# Designing a minibinder against Catellatospora carbonic anhydrase

Target, carbonic anhydrase from Catellatospora: MLADGQHPFVITVACADSRATPEIVFDQGLGDVFDNRVAGNIVDDVVLAGIEYALAHMAPPLLMMLGHERCGAVTAAIDAVRTAAMPAGHMVSIVARLRPVAEAALHRPGDPVANAVRANIRAQLDHVLRRSSLVAELANSGQVQLVGALYDLDTGRVTVL

Starting binder, 80 residues: NRAVRMLSMLIVFFESFLERNPSEEIREGLRRLKRRRERVINGDDGGDDFTDDDFREFLRLLLREAAKANDDIIIVPRPQ

Structure prediction before any mutation:
Amino acid sequence: MLADGQHPFVITVACADSRATPEIVFDQGLGDVFDNRVAGNIVDDVVLAGIEYALAHMAPPLLMMLGHERCGAVTAAIDAVRTAAMPAGHMVSIVARLRPVAEAALHRPGDPVANAVRANIRAQLDHVLRRSSLVAELANSGQVQLVGALYDLDTGRVTVL
Amino acid sequence: NRAVRMLSMLIVFFESFLERNPSEEIREGLRRLKRRRERVINGDDGGDDFTDDDFREFLRLLLREAAKANDDIIIVPRPQ
């Protein structure tokens, strides 16, 4: 741990999936990444608070929305739309937030999970910019750049979207 | 080394872009990134540190080229 505090150069919003740990995916060390890990790489108010905290105190130059192929949360949202059913318990919070991209993805040709994973990366970045005036201001001034990326669980390859 | 890790992330970004989009600007940027990383690894003090501003500059290049290619890397346009 850095005794005087962390010095990240990137803020990530990534899925909680144990196979898609940003530090391992990008071969990064302690203090390089300010992580926000949540199933489906979803941006809610708590994630926004983390992003804003990092920008206000450490000013990392990059915010990355990192999705991954075959995301379980996205798959669950696709399944919920297909069956016209919502999951029990607090899984509803995840599925409800992913539902718009899941619905749109089912209307497109190709693999709906793959389509929804990619669309969700873009949708969550849009959520950040629409919901946080601080992030929007810093992005507009060029102090932080927002990037979407997709991790391929099979090859280990990262694709910038 | 933080500089090496920043350079390595940018190299991944530039290589990923080139897989989808031919761009001489990105190819030249990639060559510069690889040369800079090699200098930092080798301890070449004449190569200078790689700073957060340097990182921003290369990201700006990537996003500018992505916009030319109609590649949706960024949602909000930067000034300039």
């Amino acid at each position: 741990m850095l005794a005087d505090g962390q010095h990240p150069f990137v803020i990530t919003v990534a899925c909680a999936d144990s196979r898609a740990t940003p530090e391992i995916v990008f071969d990064q060390g302690l203090g390089d990444v300010f992580d926000n890990r949540v199933a489906g790489n979803i941006v809610d108010d708590v994630v926004l608070a983390g992003i804003e905290y990092a920008l206000a105190h450490m000013a990392p130059p990059l915010l990355m929305m990192l999705g991954h192929e075959r995301c379980g949360a996205v798959t669950a949202a696709i399944d919920a739309v297909r069956t016209a059913a919502m999951p029990a318990g607090h899984m509803v919070s995840i599925v409800a937030r992913l539902r718009p991209v899941a619905e749109a993805a089912l209307h497109r040709p190709g693999d709906p999970v793959a389509n929804a994973v990619r669309a969700n990366i873009r949708a969550q970045l849009d959520h950040v910019l629409r919901r946080s005036s601080l992030v929007a201001e810093l992005a507009n001034s060029g102090q932080v750049q927002l990037v979407g990326a997709l991790y391929d669980l099979d090859t280990g390859r990262v694709t910038v979207l | 080394n933080r500089a090496v890790r920043m350079l390595s992330m940018l190299i991944v970004f530039f290589e990923s872009f080139l897989e989808r989009n031919p761009s001489e600007e990105i190819r030249e940027g990639l060559r510069r990134l690889k040369r800079r990383r090699e200098r930092v690894i080798n301890g070449d003090d004449g190569g200078d540190d790689f700073t957060d501003d340097d990182f921003r500059e290369f990201l700006r290049l990537l996003l500018r080229e992505a916009a030319k290619a109609n590649d949706d890397i960024i949602i909000v346009p930067r000034p300039q």

All structures and binding changes here are predicted by a computational model, not measured.

1. What does D71Q, in the binder's C-terminal tail, do to the complex? Result: Predicted stability is essentially unchanged. Neither Asp71 nor Gln71 keeps a contact with the target, so removing this charge probably matters little. Binder Met9 loses its packing against target Gln28, at no evident cost. The starting binder remains the parent sequence.

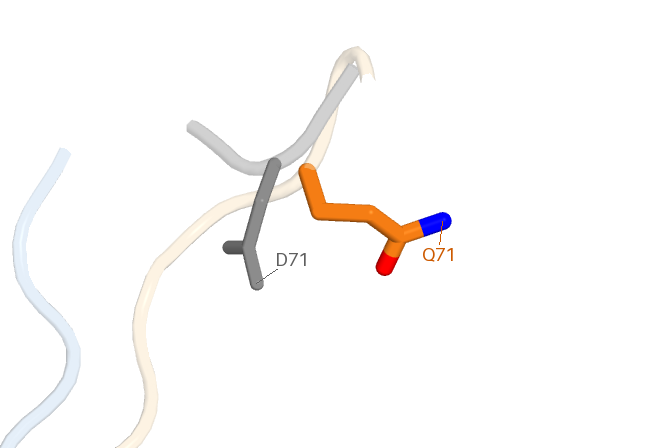
D71Q, with no target residue near enough to draw; close-ups show old side chains in gray, new ones in orange and target residues in blue. These views use one predicted model apiece and draw its polar contacts as dashes; the text follows the consensus of the predictions, so the two can differ.

2. How does E19K/R60H, in binder helices 1 and 3, fare? Result: The pair is predicted to leave stability about the same. Lys19 replaces a salt bridge to target Arg157 with a close pairing of like charges. His60 packs against and hydrogen-bonds to target Gln145, whereas Arg60 only grazed target Gly142. The effects may cancel, or both may be small. The parent sequence is kept.

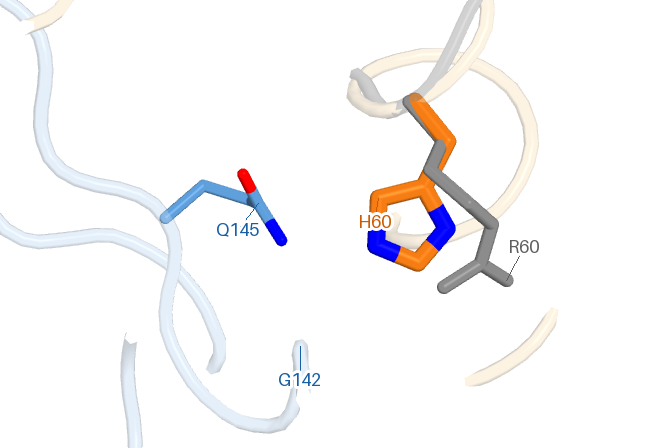
R60H beside target Gly142 and Gln145.

3. What follows from M9W/S16W/I73L, in helix 1 and the tail? Result: These mutations are predicted to destabilize the complex and are dropped. Met9 lay against target Phe9, Phe26 and Gln28, Ser16 hydrogen-bonded to the backbone of target Val160, and Ile73 brushed target Leu161. The candidate cannot be placed reliably, so its contacts are unknown. The bulky tryptophans may crowd the helix's binding face, but no single mutation can be blamed.

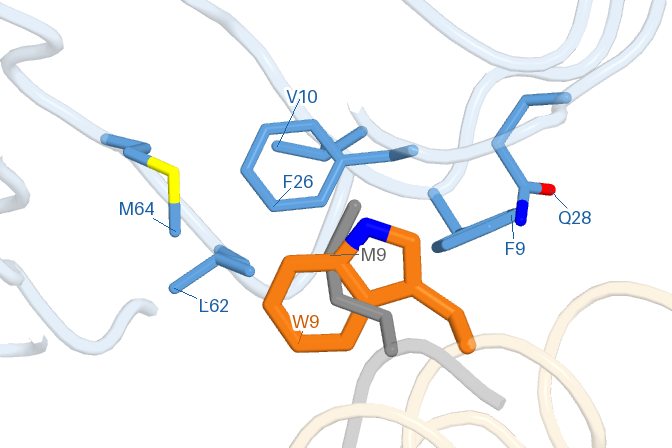
M9W among target Phe9, Phe26, Gln28, Leu62 and Met64.

4. Does R78D, a charge reversal near the end of the tail, matter? Result: No appreciable change in stability is predicted. Arg78 only skimmed target Asn140, and Asp78 has no lasting partner, suggesting that this position is peripheral. The parent sequence stands.

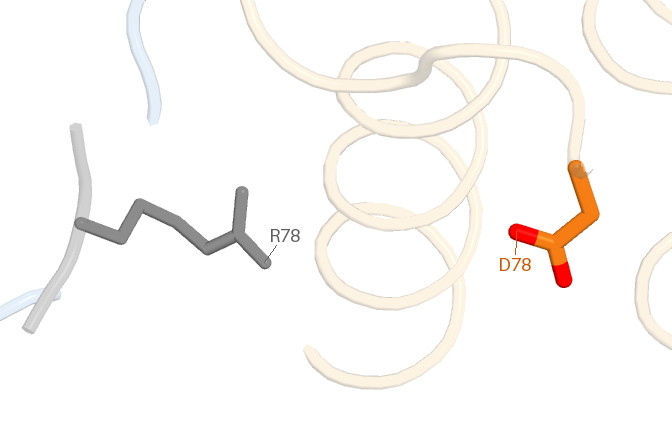
R78D, with no target residue within drawing range.

5. What happens with R2S/M6L, at the start of helix 1? Result: This candidate is predicted to destabilize the complex strongly and is discarded. Both original residues packed against target Phe9, and Arg2 also hydrogen-bonded to the backbone of target His7. The new binding mode is uncertain. Short serine and branched leucine may cover the aromatic ring poorly, though their effects cannot be separated.

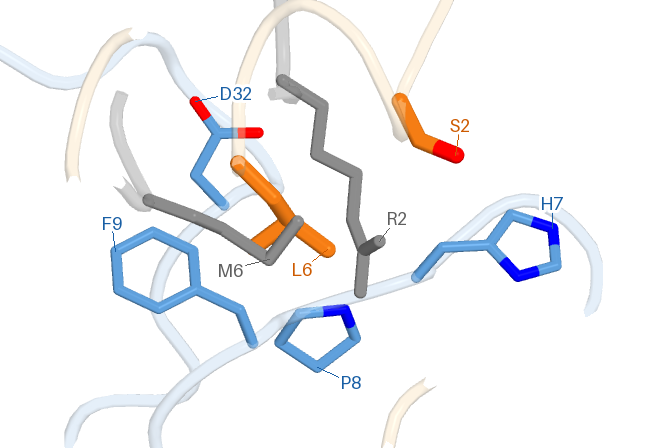
R2S/M6L near target His7, Pro8, Phe9 and Asp32.

6. How does R20F/D72E/P79G, spanning helix 1 and the tail, compare? Result: Predicted stability stays level. Phe20 gives up arginine's hydrogen bond to the backbone of target Val160 and merely grazes target Thr159. Glu72 turns a marginal contact with target Arg122 into a hydrogen bond from its own backbone, while Gly79 loses a faint contact with target Asn140. The exchange may be roughly even, and none of it is carried forward.

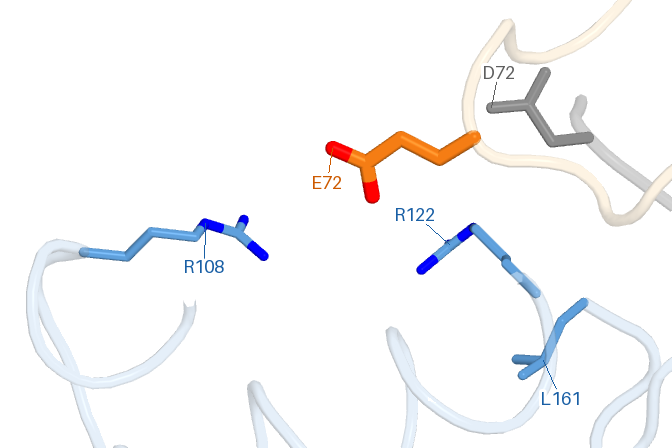
D72E with target Arg108, Arg122 and Leu161.

7. What is the effect of R5K/D72Q, in helix 1 and the tail? Result: The complex is predicted to be about as stable as before. Lys5 keeps arginine's salt bridge to target Asp32 and its packing on target Phe9, but loses the contacts with target Gln28. A long, positive side chain appears sufficient here. Gln72, like Asp72, only brushes target Arg122 and Leu161. The parent sequence is retained.

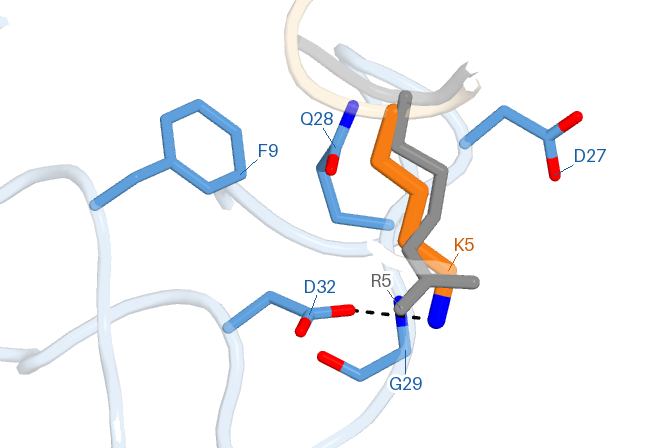
R5K beside target Phe9, Gln28, Gly29 and Asp32.

8. What comes of R2H/I73W, near opposite ends of the binder? Result: The pair is predicted neither to stabilize nor to destabilize the complex noticeably. His2 still packs on target Phe9 and hydrogen-bonds to target Asp32 instead of His7. Trp73 extends a marginal contact into packing against target Arg118, Arg122 and Leu161. Histidine may be an adequate substitute, or the tryptophan may mask a loss. Neither is adopted.

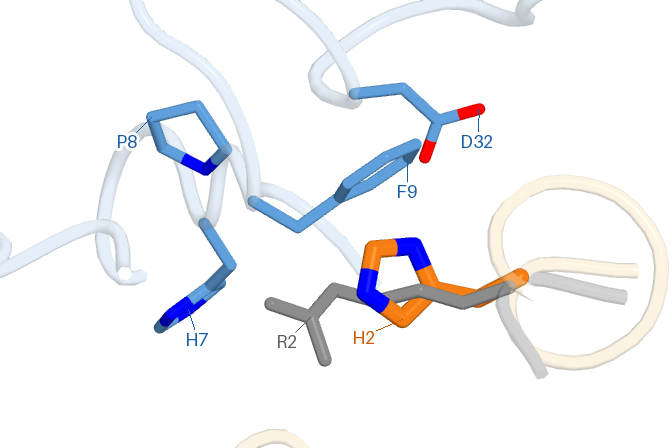
R2H near target His7, Phe9 and Asp32.

9. How does the complex respond to M6F/R20Q/R56E, in helices 1 and 3? Result: A large destabilization is predicted, and the candidate is dropped. It has no dependable modelled position. In the parent sequence, Met6 packed on target Phe9 and Arg20 bonded to the backbone of target Val160, while Arg56 lay on target Pro61 and bonded to the backbone of target Gln143. Arg20 was replaceable in candidate 6, so suspicion falls more on the ring at position 6 or the charge reversal at 56.

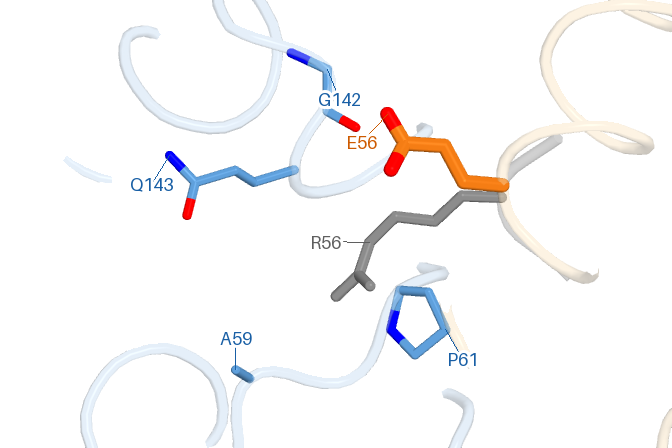
R56E, laid onto the earlier pose, with target Ala59, Pro61, Gly142 and Gln143.

10. What does V12A/F13P/I73T, in the middle of helix 1 and the tail, do? Result: It is predicted to destabilize the complex and is not kept. Ala12 loses valine's packing on target Val158, and Pro13 abandons the hydrophobic patch of target Phe26, Leu62, Met64 and Val160. The binder shifts, breaking the salt bridge from its Glu19 to target Arg157, and Thr73 only grazes target residues 158–160. Lost nonpolar surface and proline's tendency to disrupt helices are plausible causes.

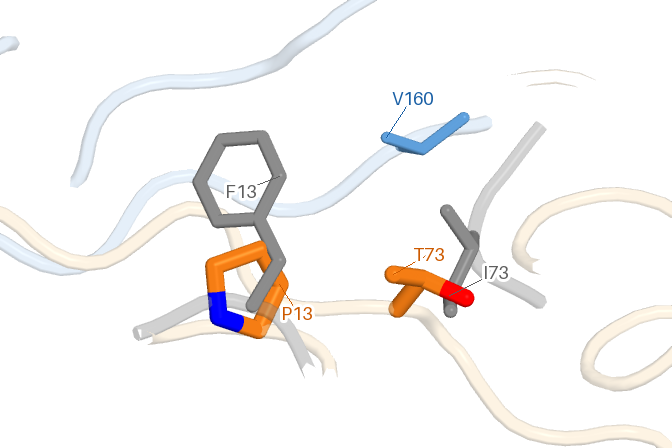
I73T and F13P, with target Val160.

11. What about S16D/E19P, later in helix 1? Result: The prediction shows little change in stability. Asp16 packs on target Thr159 instead of hydrogen-bonding to the backbone of target Val160, and Pro19 loses the salt bridge to target Arg157. Together with candidate 2, this suggests that the bridge is dispensable. The parent sequence stays.

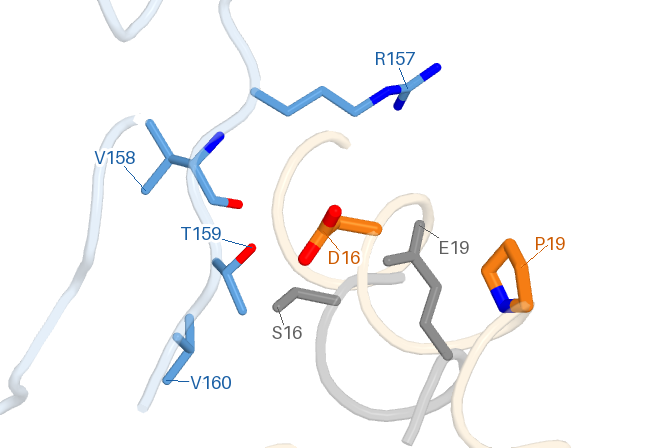
S16D/E19P along target Arg157, Val158, Thr159 and Val160.

12. How does I75M, in the tail, fare? Result: The mutation is predicted to stabilize the complex. Ile75 packed against Arg122, Leu125 and Asp126 on a target helix, whereas Met75 rests on Val147 in a target strand. Binder Ser16 also gains packing on target Val160. The flexible, unbranched methionine may let the tail settle more favorably, although the contacts alone do not explain the gain. This candidate becomes the parent sequence.

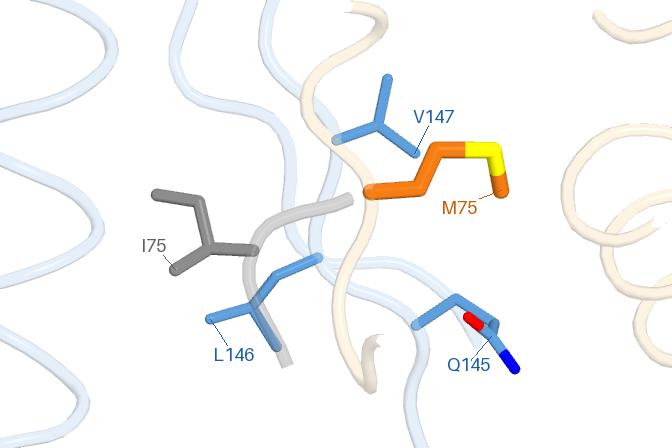
I75M beside target Gln145, Leu146 and Val147.

13. What happens when the neighboring tail residue is changed by I74L? Result: Destabilization of the complex is predicted, so Ile74 stays. In the new parent sequence it packs against target Arg122, Leu125 and Leu161 and forms backbone hydrogen bonds with target Gly148 and Leu161. Leu74 loses these and packs only on target Val147. Isoleucine's β-branched shape favors an extended backbone, which may help the tail pair with the target.

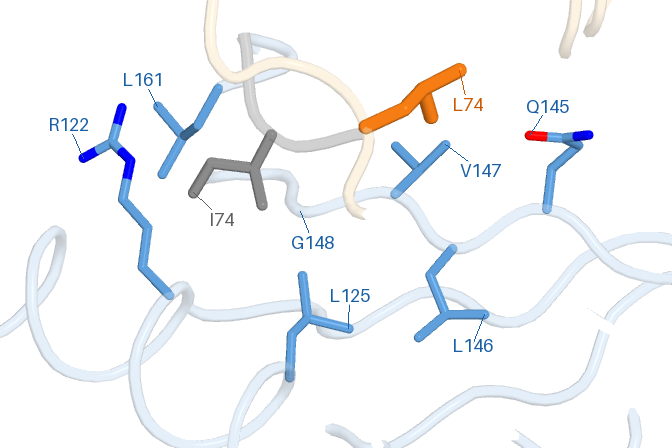
I74L amid target Arg122, Leu125, Val147, Gly148 and Leu161.

14. What does the tail combination D72P/I74L/P77I do? Result: The set is predicted to destabilize the complex and is discarded. Pro72 loses the backbone hydrogen bond that Asp72 made to target Arg122. Leu74 again gives up isoleucine's packing and backbone pairing, only brushing target Leu146 and Leu161. Ile77 adds target Leu146 to proline's contact with Ala139. Given candidate 13, I74L could account for the decline by itself.

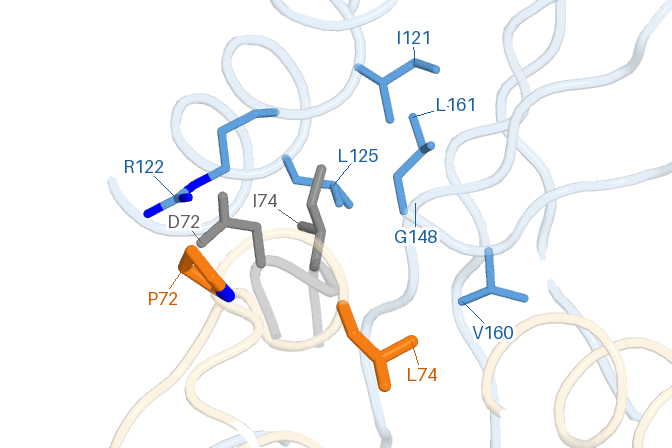
I74L and D72P near target Ile121, Arg122, Leu125, Gly148 and Leu161.

15. How does D48S/L63A/I73E, in a loop, helix 3 and the tail, compare? Result: These mutations are predicted to stabilize the complex, and all enter the parent sequence. Position 48 has no persistent target contact before or after, and Ala63 grazes target Gln145 as Leu63 did. Glu73 loses isoleucine's packing on target Val160 and Leu161 and its backbone pairing with Leu161. Binder Leu59 gains packing on target Pro61, but other contacts disappear, so the interface offers no clear explanation.

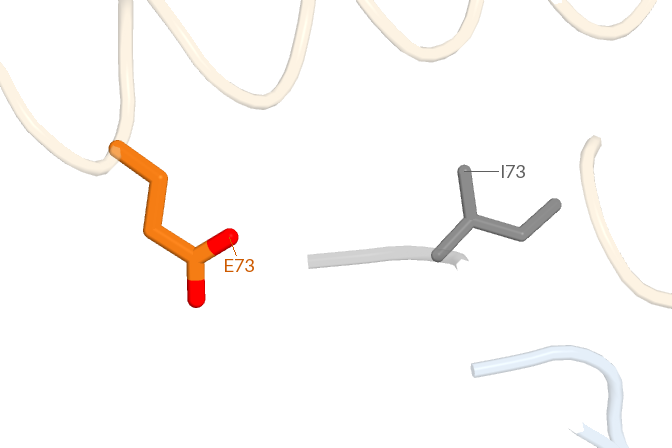
I73E, with no target residue close enough to show.

16. What is the outcome of R2N/M6R, at the start of helix 1? Result: The pair is predicted to destabilize the complex severely and is dropped. Asn2 loses arginine's hydrogen bonds to target His7 and its packing on His7 and Phe9. Arg6 still touches target Phe9 but brings a charge where methionine was nonpolar. Binder Arg5 also loses packing on target Gly29 and Asp32, suggesting that this end of the helix loosens.

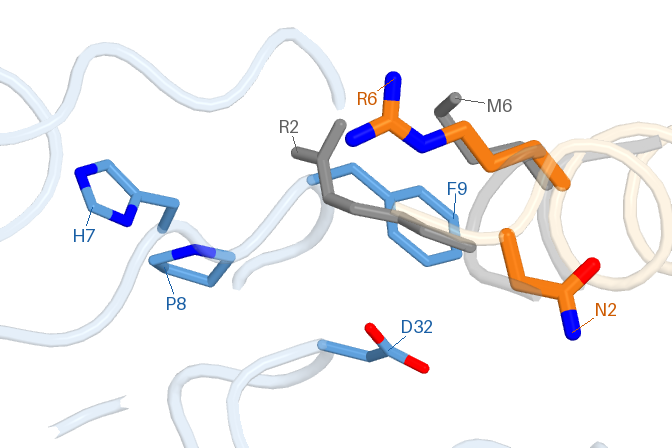
R2N/M6R with target His7, Pro8, Phe9 and Asp32.

17. What does R2L do alone at that end of the helix? Result: It is predicted to destabilize the complex, and Arg2 is retained. Leu2 packs on target Phe9, but its side chain cannot form hydrogen bonds, and the contacts with target His7 vanish. Binder Leu59 also slips off target Pro61. Considering the histidine, serine and asparagine candidates too, position 2 seems to need both reach and hydrogen bonding.

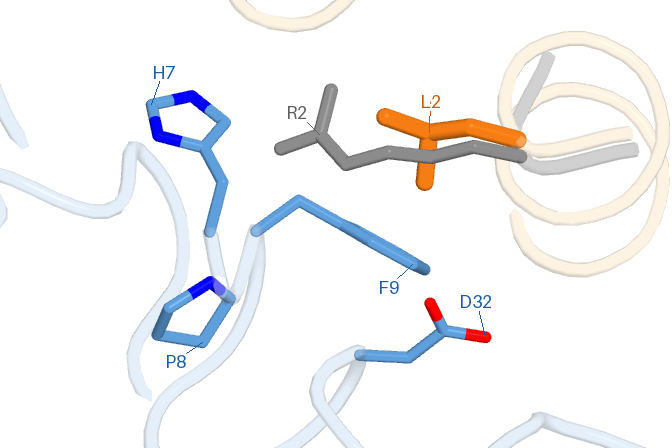
R2L near target His7, Phe9 and Asp32.

18. How does F55M/P77L, in helix 3 and the tail, fare? Result: Stabilization of the complex is predicted, and both mutations are kept. Met55 preserves phenylalanine's packing on target Phe9, Pro61 and Leu62. Pro77 had no steady partner in the parent sequence, but Leu77 packs on target Leu129 and Leu146, and its backbone hydrogen-bonds to target Gln145 and Leu146. Replacing proline supplies a backbone NH, which may extend pairing with the target strand, though neither mutation is tested alone.

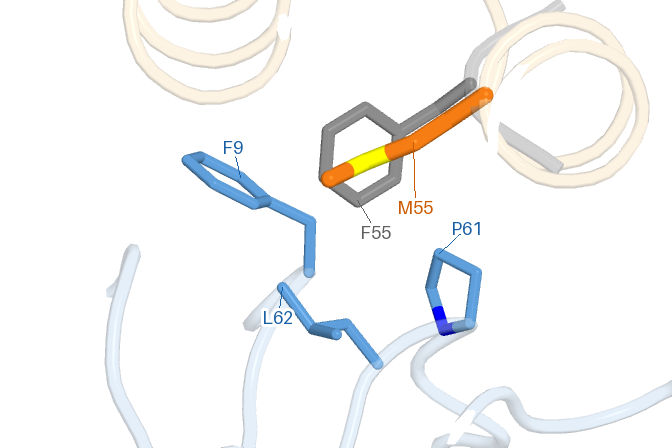
F55M against target Phe9, Pro61 and Leu62.

Candidate 18 is the best design overall. It carries D48S/F55M/L63A/I73E/I75M/P77L and is predicted to form a far more stable complex than the starting binder, with a confidently modelled interface.

Final sequence: NRAVRMLSMLIVFFESFLERNPSEEIREGLRRLKRRRERVINGDDGGSDFTDDDMREFLRLLAREAAKANDDEIMVLRPQ

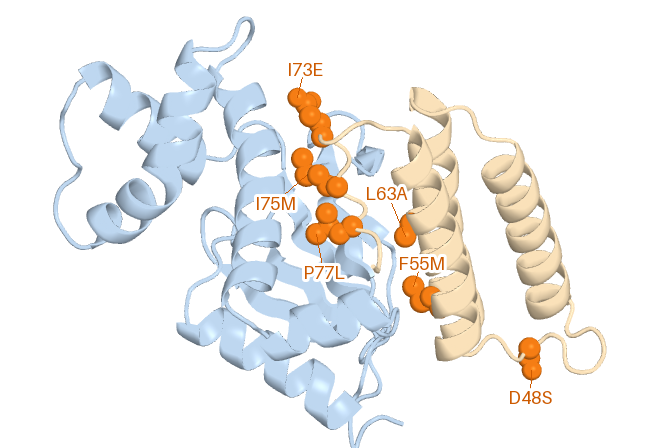
The final complex, with the target pale blue, the binder pale orange and side chains that differ from the start as orange spheres.

The predictions favor a binder that covers the target's hydrophobic surface with two helices. In helix 1, nonpolar Met6, Met9, Val12 and Phe13 span a patch including target Phe9, Phe26, Leu62, Met64, Val158 and Val160. At its edge, position 2 favors a long hydrogen-bonding side chain near target His7, and position 5 suits arginine or lysine opposite target Asp32. Helix 3 sets nonpolar Met55 and Leu59 against target Pro61 and Leu62, with Arg56 bonding to nearby target backbone.

In the tail, the predictions favor hydrophobic residues with backbone groups free to pair with the target. In the final model, Met75 packs against target Ile121 and Arg122 and makes the backbone bonds to target Gly148 and Leu161 that Ile74 made earlier, while Leu77 pairs with target Leu146. Binder positions 19, 20, 71 and 78 appear more tolerant.

The predictions argue against leucine at binder position 2 or 74, each unfavorable alone. They also caution against replacing Met6, placing tryptophans at 9 and 16, combining alanine at 12 with proline at 13, or reversing the charge at 56, although these changes were tested only alongside others.